User: The target is POC1 centriolar protein homolog B from Ixodidae, possibly a single domain of it: MLWHLKEEKRALKLEGHKDSVFGVRFAPSGQCLASASRDMTVRFWITNTKYECKVLKAHTAAVRSLDFSPDGQSLATASDDKTVKVWSVQRQRVVCSLAEHANWVRSVRFSADGRLLATCGDDKTLRLWDASSKMCLHCFSDLGG

The starting design is a 63-residue minibinder: MIEVPVNIEGKKYPVEIDADTLKGLDIYVDPWPDGSFYVVIVDQRTHDLYVAEVTKEGEVRPL

A model of the two together, with the target as the first chain:
């Protein structure tokens, strides 16, 4: 039997986003799934409550990327509003907003040890940030494109 | 129907998918150390997500 996940009756359907979904990540512990959308929200789907949804009105434009810190305590989000935001997962509140990109921020990633954030955007820069101090450590410009 | 090889941690899994079904779907795979993985399908036509957990033996677990 061919396995078709969308038609699989044991798959759980998660409804709520009102526009394209650009990113999906599980928390490292598996306690929730986070999704980022053009509808400017991030949604947390809580796995032990059969994916009960918590909505963050995270940005003022499309949310293009998200990543959990390796310890699962933080979420970073990148948006067309030119910002990266870092959220406390437990409190579901913004910890800081990184606004040095001059155009859409397309991607955000934590380093494997959680000490760095990497962000890149349509301003053709890649930025490395200290995850604890939230200071930009390096900016690599003219990446082409 | 087509077979799409899904590469997870260097191991390939054949998945048969209707070619028309692939249109408008984005697929996310999140592997776990015990060899199981989560699969999330995003249907960009409806903006809905479909989530399942798959064991290392290929069995879909109830959610």
């Amino acid at each position: 039997m061919l396995w078709h996940l969308k038609e699989e009756k044991r798959a759980l359907k998660l409804e709520g986003h009102k526009d394209s979904v650009f990113g999906v990540r599980f928390a490292p512990s598996g306690q929730c799934l986070a999704s980022a959308s053009r509808d400017m929200t991030v949604r947390f789907w809580i796995t032990n409550t059969k994916y009960e949804c918590k909505v963050l009105k995270a940005h003022t434009a499309a949310v293009r990327s998200l990543d959990f810190s390796p310890d699962g305590q933080s979420l970073a989000t990148a948006s067309d509003d030119k910002t990266v935001k870092v959220w406390s997962v437990q409190r579901q509140r913004v910890v800081c907003s990184l606004a040095e990109h001059a155009n859409w921020v397309r991607s955000v990633r934590f380093s494997a040890d959680g000490r760095l954030l990497a962000t890149c955007g349509d301003d053709k820069t890649l930025r490395l940030w200290d995850a604890s101090s939230k200071m930009c450590l390096h900016c690599f410009s003219d990446l082409g494109g | 129907m087509i077979e799409v090889p899904v590469n997870i941690e260097g191991k390939k899994y054949p998945v048969e998918i209707d070619a028309d079904t692939l249109k408008g779907l984005d697929i996310y795979v999140d592997p776990w150390p015990d060899g199981s993985f989560y699969v999330v399908i995003v249907d960009q036509r409806t903006h809905d997500l479909y989530v399942a957990e798959v064991t290392k033996e290929g069995e879909v677990r109830p959610l």

Which part of the target is involved?

Model: The site runs from target E8 to G30, with strands at L12 to L14 and F22 to F26 and loops around them. L33, S35, W45 and Y51 lie on further target strands. The structures and binding outcomes here all come from a computer model, and none is measured.

User: What does I41L do, in the binder's fourth strand?

Model: Predicted binding is essentially unchanged, so the starting design stays. That design has no reliable placement on the target. In the mutant, L41 touches target L5, a hydrophobic contact that brings no clear gain.

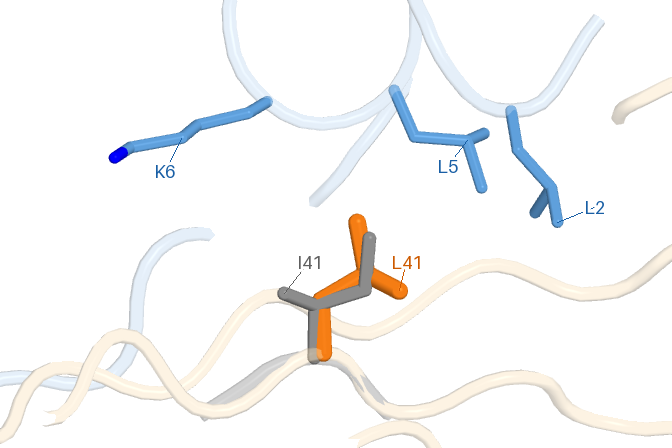
I41L near target L2, L5 and K6, with the old side chain gray, the new one orange and target residues blue. Only one of the repeated predictions is pictured each time, with dashes for its possible hydrogen bonds; only those that persist from model to model count as bonds in the text.

User: And V42Y, next door?

Model: It is computed to be unfavorable. Tyrosine may be too bulky here, but neither version docks reliably, so contacts cannot confirm that.

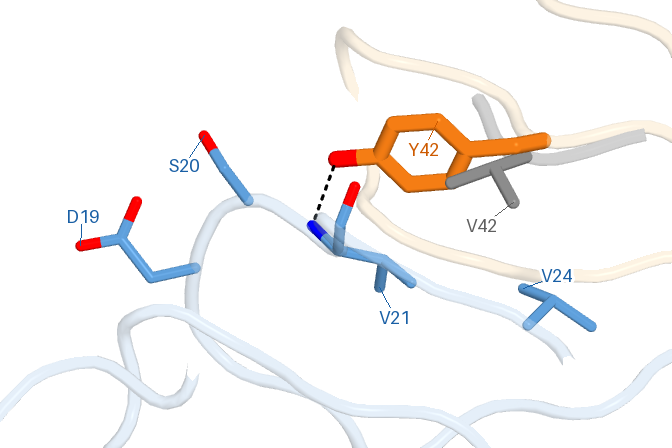
V42Y with target D19, S20, V21 and V24.

User: What about A52G, in the fifth strand?

Model: The calculation shows no real preference. With or without the methyl group, the binder's position remains uncertain.

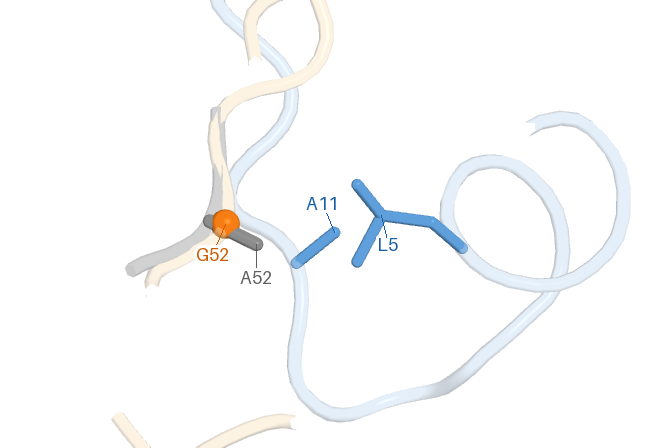
A52G beside target L5 and A11.

User: How does L49Y fare, on the same strand?

Model: This replacement is predicted to weaken binding. It exchanges a flexible aliphatic side chain for a larger ring with a hydroxyl, though there are no dependable contacts to show the cause.

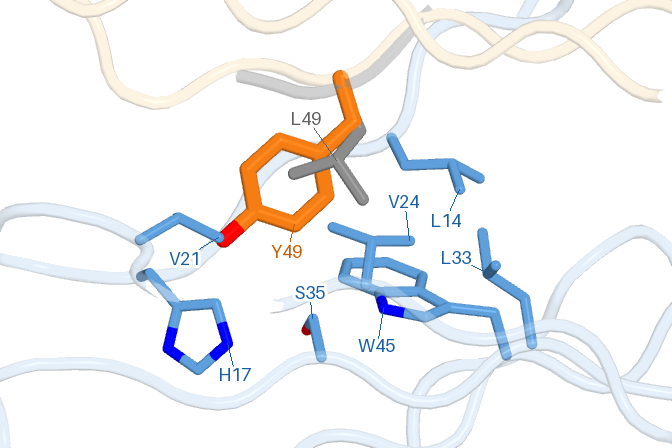
L49Y among target L14, H17, L33 and W45.

User: What happens with V60I, in the sixth strand?

Model: Expected affinity stays about level. The slightly longer side chain leaves the docking unresolved.

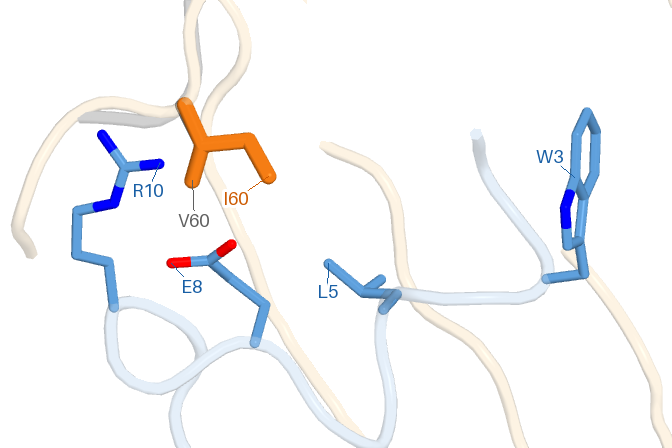
V60I near target W3, L5, E8 and R10.

User: And V40T, in the fourth strand?

Model: It is computed to be roughly neutral. Threonine keeps valine's shape and adds polarity, but with both complexes uncertain, this says little about what the position needs.

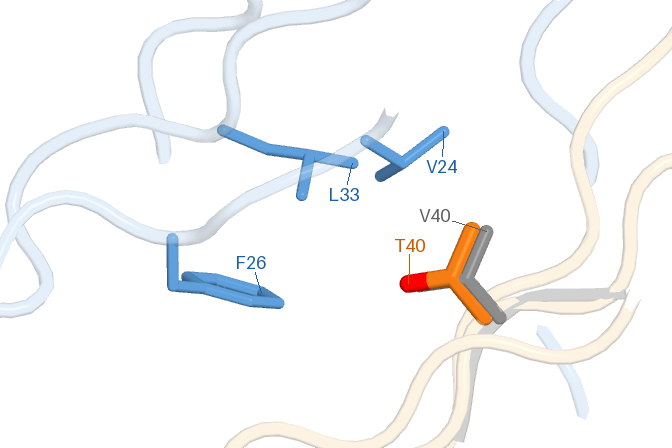
V40T with target V24, F26 and L33.

User: What about L63M, at the binder's C-terminus?

Model: The modelled interaction hardly changes. One hydrophobic side chain replaces another, and the binder still finds no definite place.

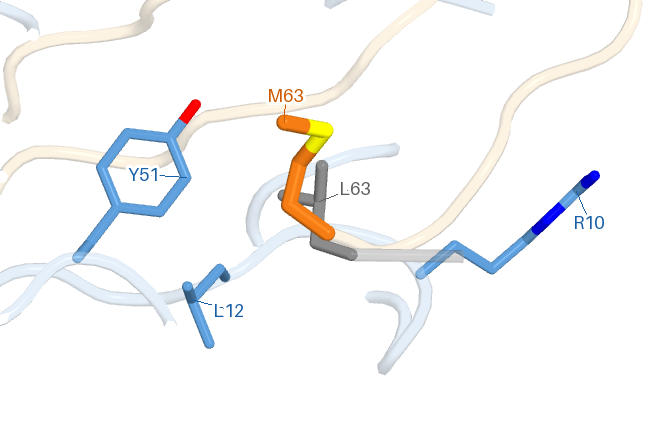
L63M near target R10, L12 and Y51.

User: What does L49F do?

Model: It is disfavored by the calculation, again without a trustworthy arrangement to inspect. Since phenylalanine and tyrosine both do worse than leucine, the ring is a likelier culprit than the hydroxyl.

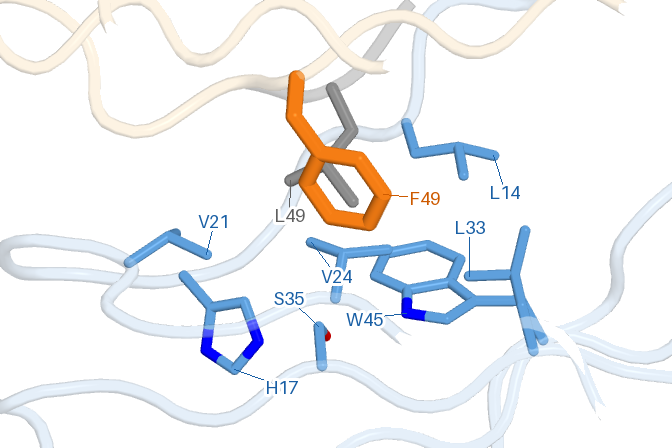
L49F among target L14, H17, L33 and W45.

User: How about W32R, in a binder loop?

Model: W32R is predicted to strengthen binding, and this mutant becomes the best design so far. The binder now has a defined placement, with R32 hydrogen bonding to the backbone of target P28. Arginine's long reach and several donor groups plausibly suit an exposed loop carbonyl better than tryptophan's rigid ring does.

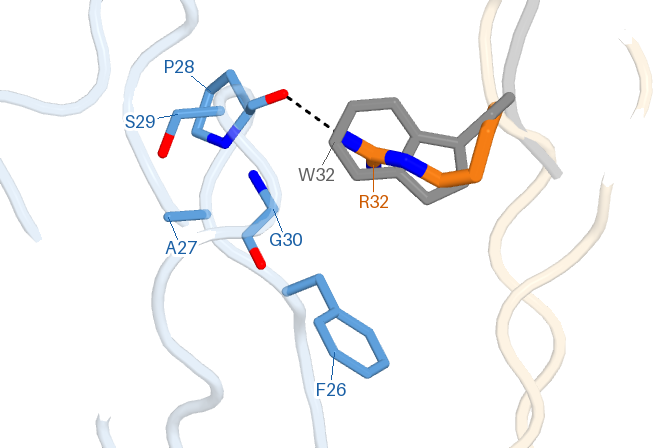
W32R beside the target stretch from F26 to G30.

User: With R32 in place, what does E57D do?

Model: It makes no appreciable difference to predicted binding and is not kept. Neither acidic side chain has a lasting contact with the target from this loop.

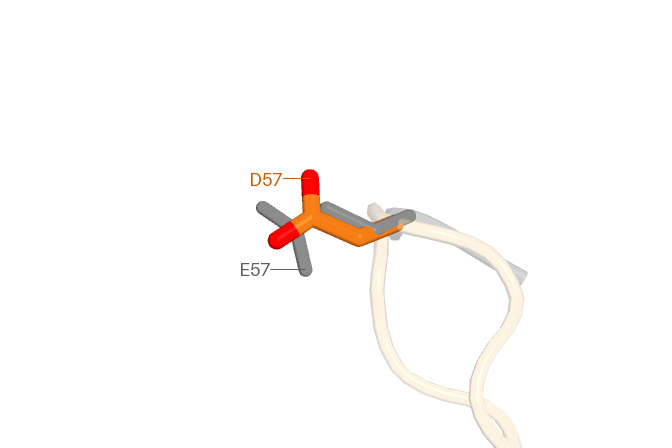
E57D, with no target residue close enough to be drawn.

User: And Q44L, in another loop?

Model: Computed affinity is about the same, so Q44 stays. Glutamine lies against target S20 and V21 and hydrogen bonds to the V21 backbone, while leucine keeps none of this. Binder H47 shifts from target K18 to S20. The glutamine's contacts therefore seem dispensable in this design.

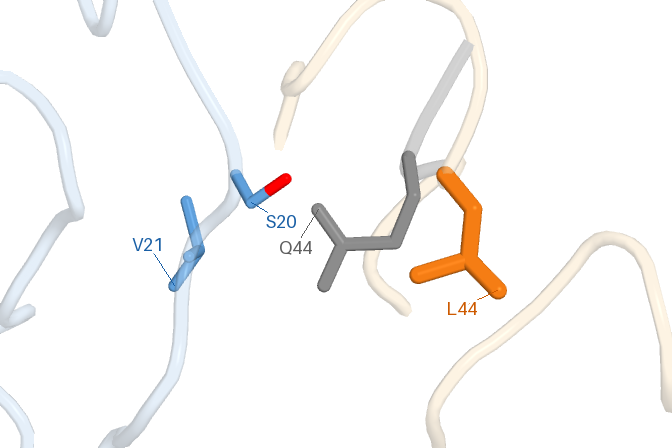
Q44L next to target S20 and V21.

User: What about R61F, in the sixth strand?

Model: The calculation is indifferent, and R61 remains. Both side chains only graze target R10, which may be why removing the positive charge matters so little.

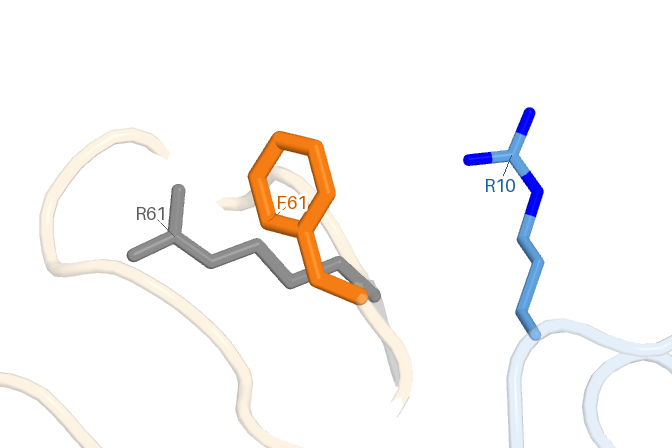
R61F near target R10.

User: How does L25T fare, in the third strand?

Model: Predicted binding holds steady, and the replacement is dropped. Leucine rests on target W3, a contact the smaller threonine loses. Binder V39 gains target L5, binder P62 leaves target R10, and binder L63 moves from target F26 to L12. These changes may offset each other.

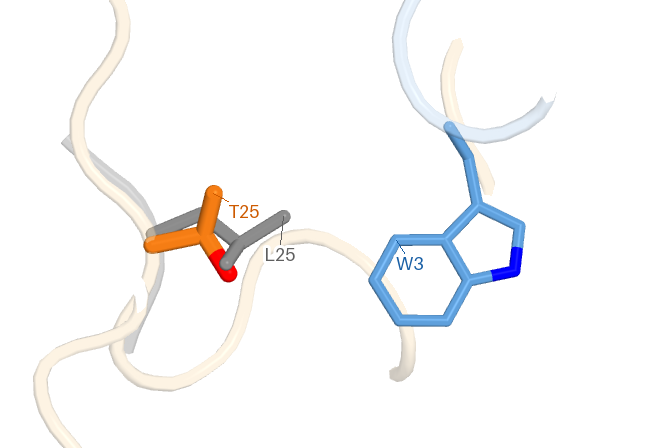
L25T beside target W3.

User: And D30F, further along that strand?

Model: The modelled interaction is no stronger or weaker to speak of, so D30 stays. Aspartate touches target F26, whereas phenylalanine covers V24, R25 and F26. Binder V39 and V60 also gain contacts. However, binder Y28 and R32 lose their hydrogen bonds to the backbone of target F22 and P28, binder V40 leaves target F26, and binder R45 approaches the like-charged target K6. The broader coverage seems to be paid for elsewhere.

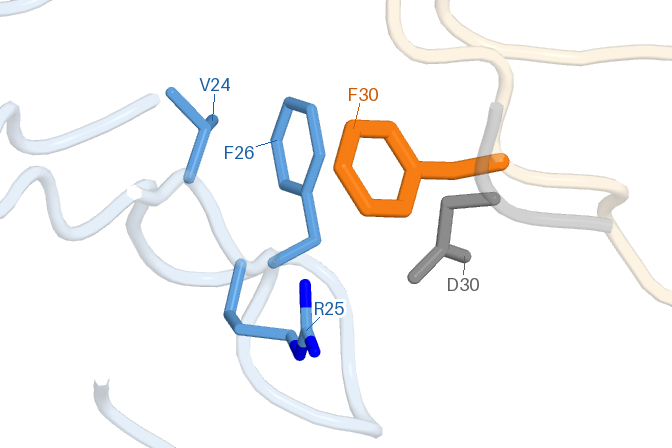
D30F with target V24, R25 and F26.

User: What does Y38P do, in the fourth strand?

Model: It is expected to enhance affinity greatly, making W32R+Y38P the best design so far. Proline touches target F26 just as tyrosine does, and the contact changes lie elsewhere. Binder M1 meets target R10, binder P14 meets target K9, and binder E16 forms a backbone-to-backbone hydrogen bond with K9. Binder Y28 loses its bond to target F22, while binder Q44 and V60 leave target S20 and R10, respectively. The compact, rigid proline may let the binder settle into better backbone pairing.

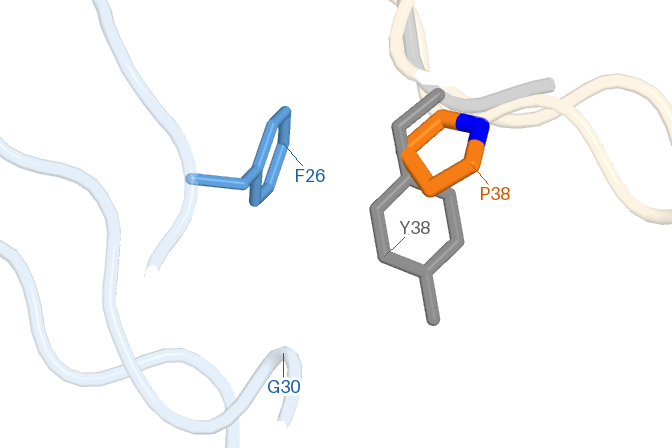
Y38P next to target F26 and G30.

User: On that background, what about D48A, in the fifth strand?

Model: It is close to neutral in the calculation and is not adopted. Aspartate forms a salt bridge with target K13 but also sits near the negative target E15. Alanine still touches K13, and losing attraction and repulsion together may leave the balance intact.

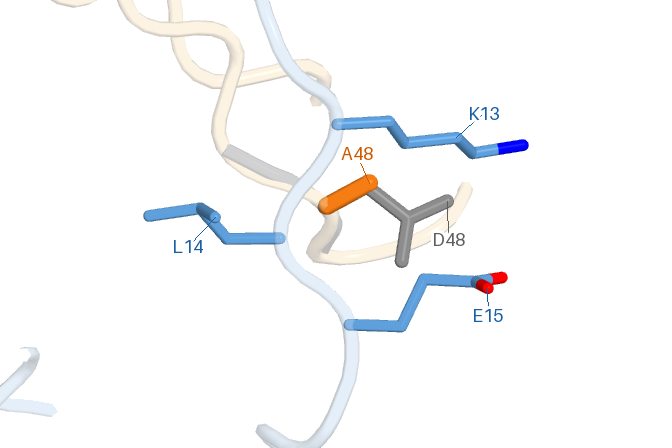
D48A with target K13, L14 and E15.

User: And A52S?

Model: The modelled interaction gets much weaker. Serine keeps alanine's contact with target A11 and adds a hydrogen bond to the R10 backbone. But binder P14 and E16 lose their contact and backbone bond with target K9, and binder M1 moves from target R10 to H4. Binder V15 and I41 pick up target W3 and L5. The hydroxyl may draw this part of the target out of its pairing, which would fit glycine's earlier lack of effect, although that comparison involves uncertain complexes.

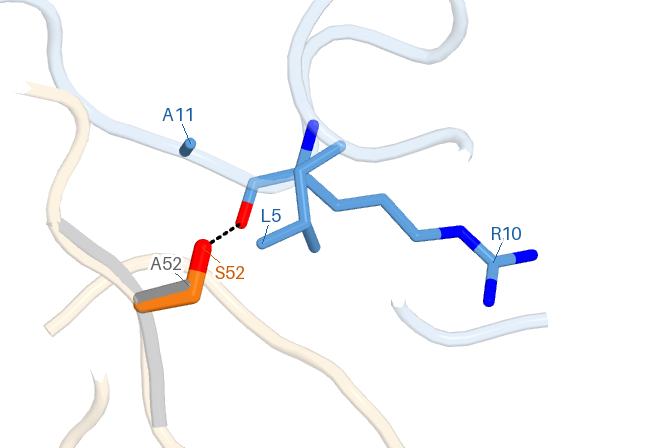
A52S near target L5, R10 and A11.

User: What does L49F do alongside W32R+Y38P?

Model: Here it is computed to be strongly unfavorable. Leucine touches target L14 and pairs with its backbone. Phenylalanine retains both interactions and also reaches target H17, L33, S35 and W45. Yet binder D18 loses its salt bridge with target K13, and binder E16 and Y28 lose touch with target R10 and G23. A ring may wedge the surfaces apart, consistent with both earlier aromatic replacements here.

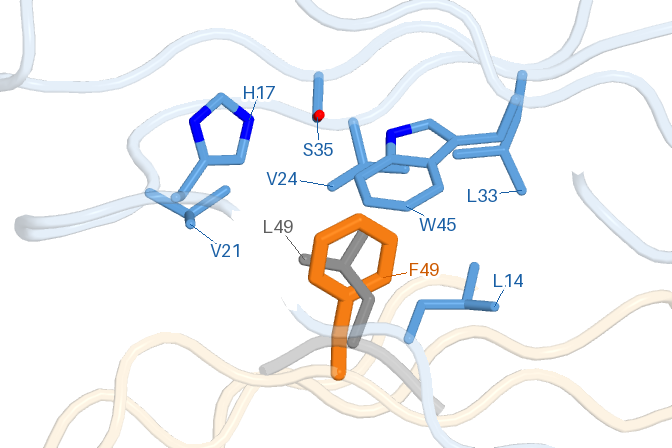
L49F among target L14, H17, L33, S35 and W45.

User: What about D48P?

Model: It is predicted to weaken binding sharply. The aspartate's salt bridge to target K13 goes, and the whole complex becomes uncertain. Alanine is tolerated, so charge loss is an unlikely explanation. Proline lacks a backbone NH and may distort the strand just before binder L49 pairs with target L14.

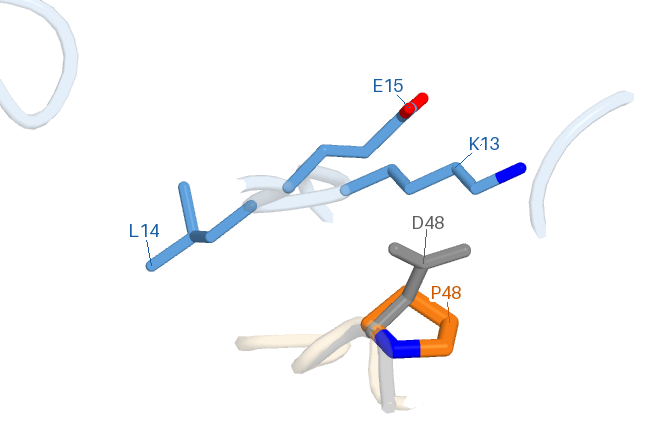
D48P with target K13, L14 and E15.

User: Which design comes out best overall?

Model: W32R+Y38P, with a confidently modelled interface and far stronger predicted binding than the starting design.

Its sequence is: MIEVPVNIEGKKYPVEIDADTLKGLDIYVDPRPDGSFPVVIVDQRTHDLYVAEVTKEGEVRPL

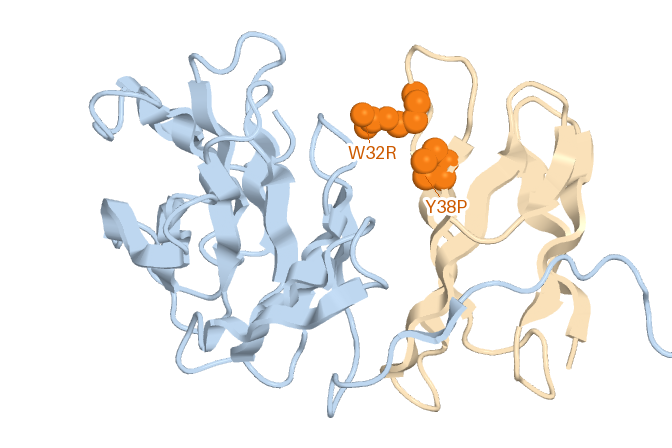
The final complex, with the target pale blue, the binder pale orange and the side chains that differ from the start as orange spheres.

User: What does this target want from a binder?

Model: The predictions favor backbone pairing along target K9 to L14: binder E16 bonds with K9 and A11, binder V51 with L12, and binder L49 with L14. Beside this, binder Y28, P38 and V40 cover the hydrophobic target surface around V24, F26 and L33, and binder D18 and D48 form salt bridges with target K13.

On the binder, they favor a long hydrogen-bond donor at 32, where arginine reaches the backbone of target A27 and P28, along with compact proline at 38, aliphatic leucine at 49 and small, nonpolar alanine at 52. Positions 44, 57 and 61 appear tolerant, and the charge at 48 seems optional.

They disfavor aromatic rings at 49, serine at 52, proline at 48 and, with less structural support, tyrosine at 42. Extra contacts at one position bring no predicted benefit when they cost the surrounding hydrogen bonds and salt bridges.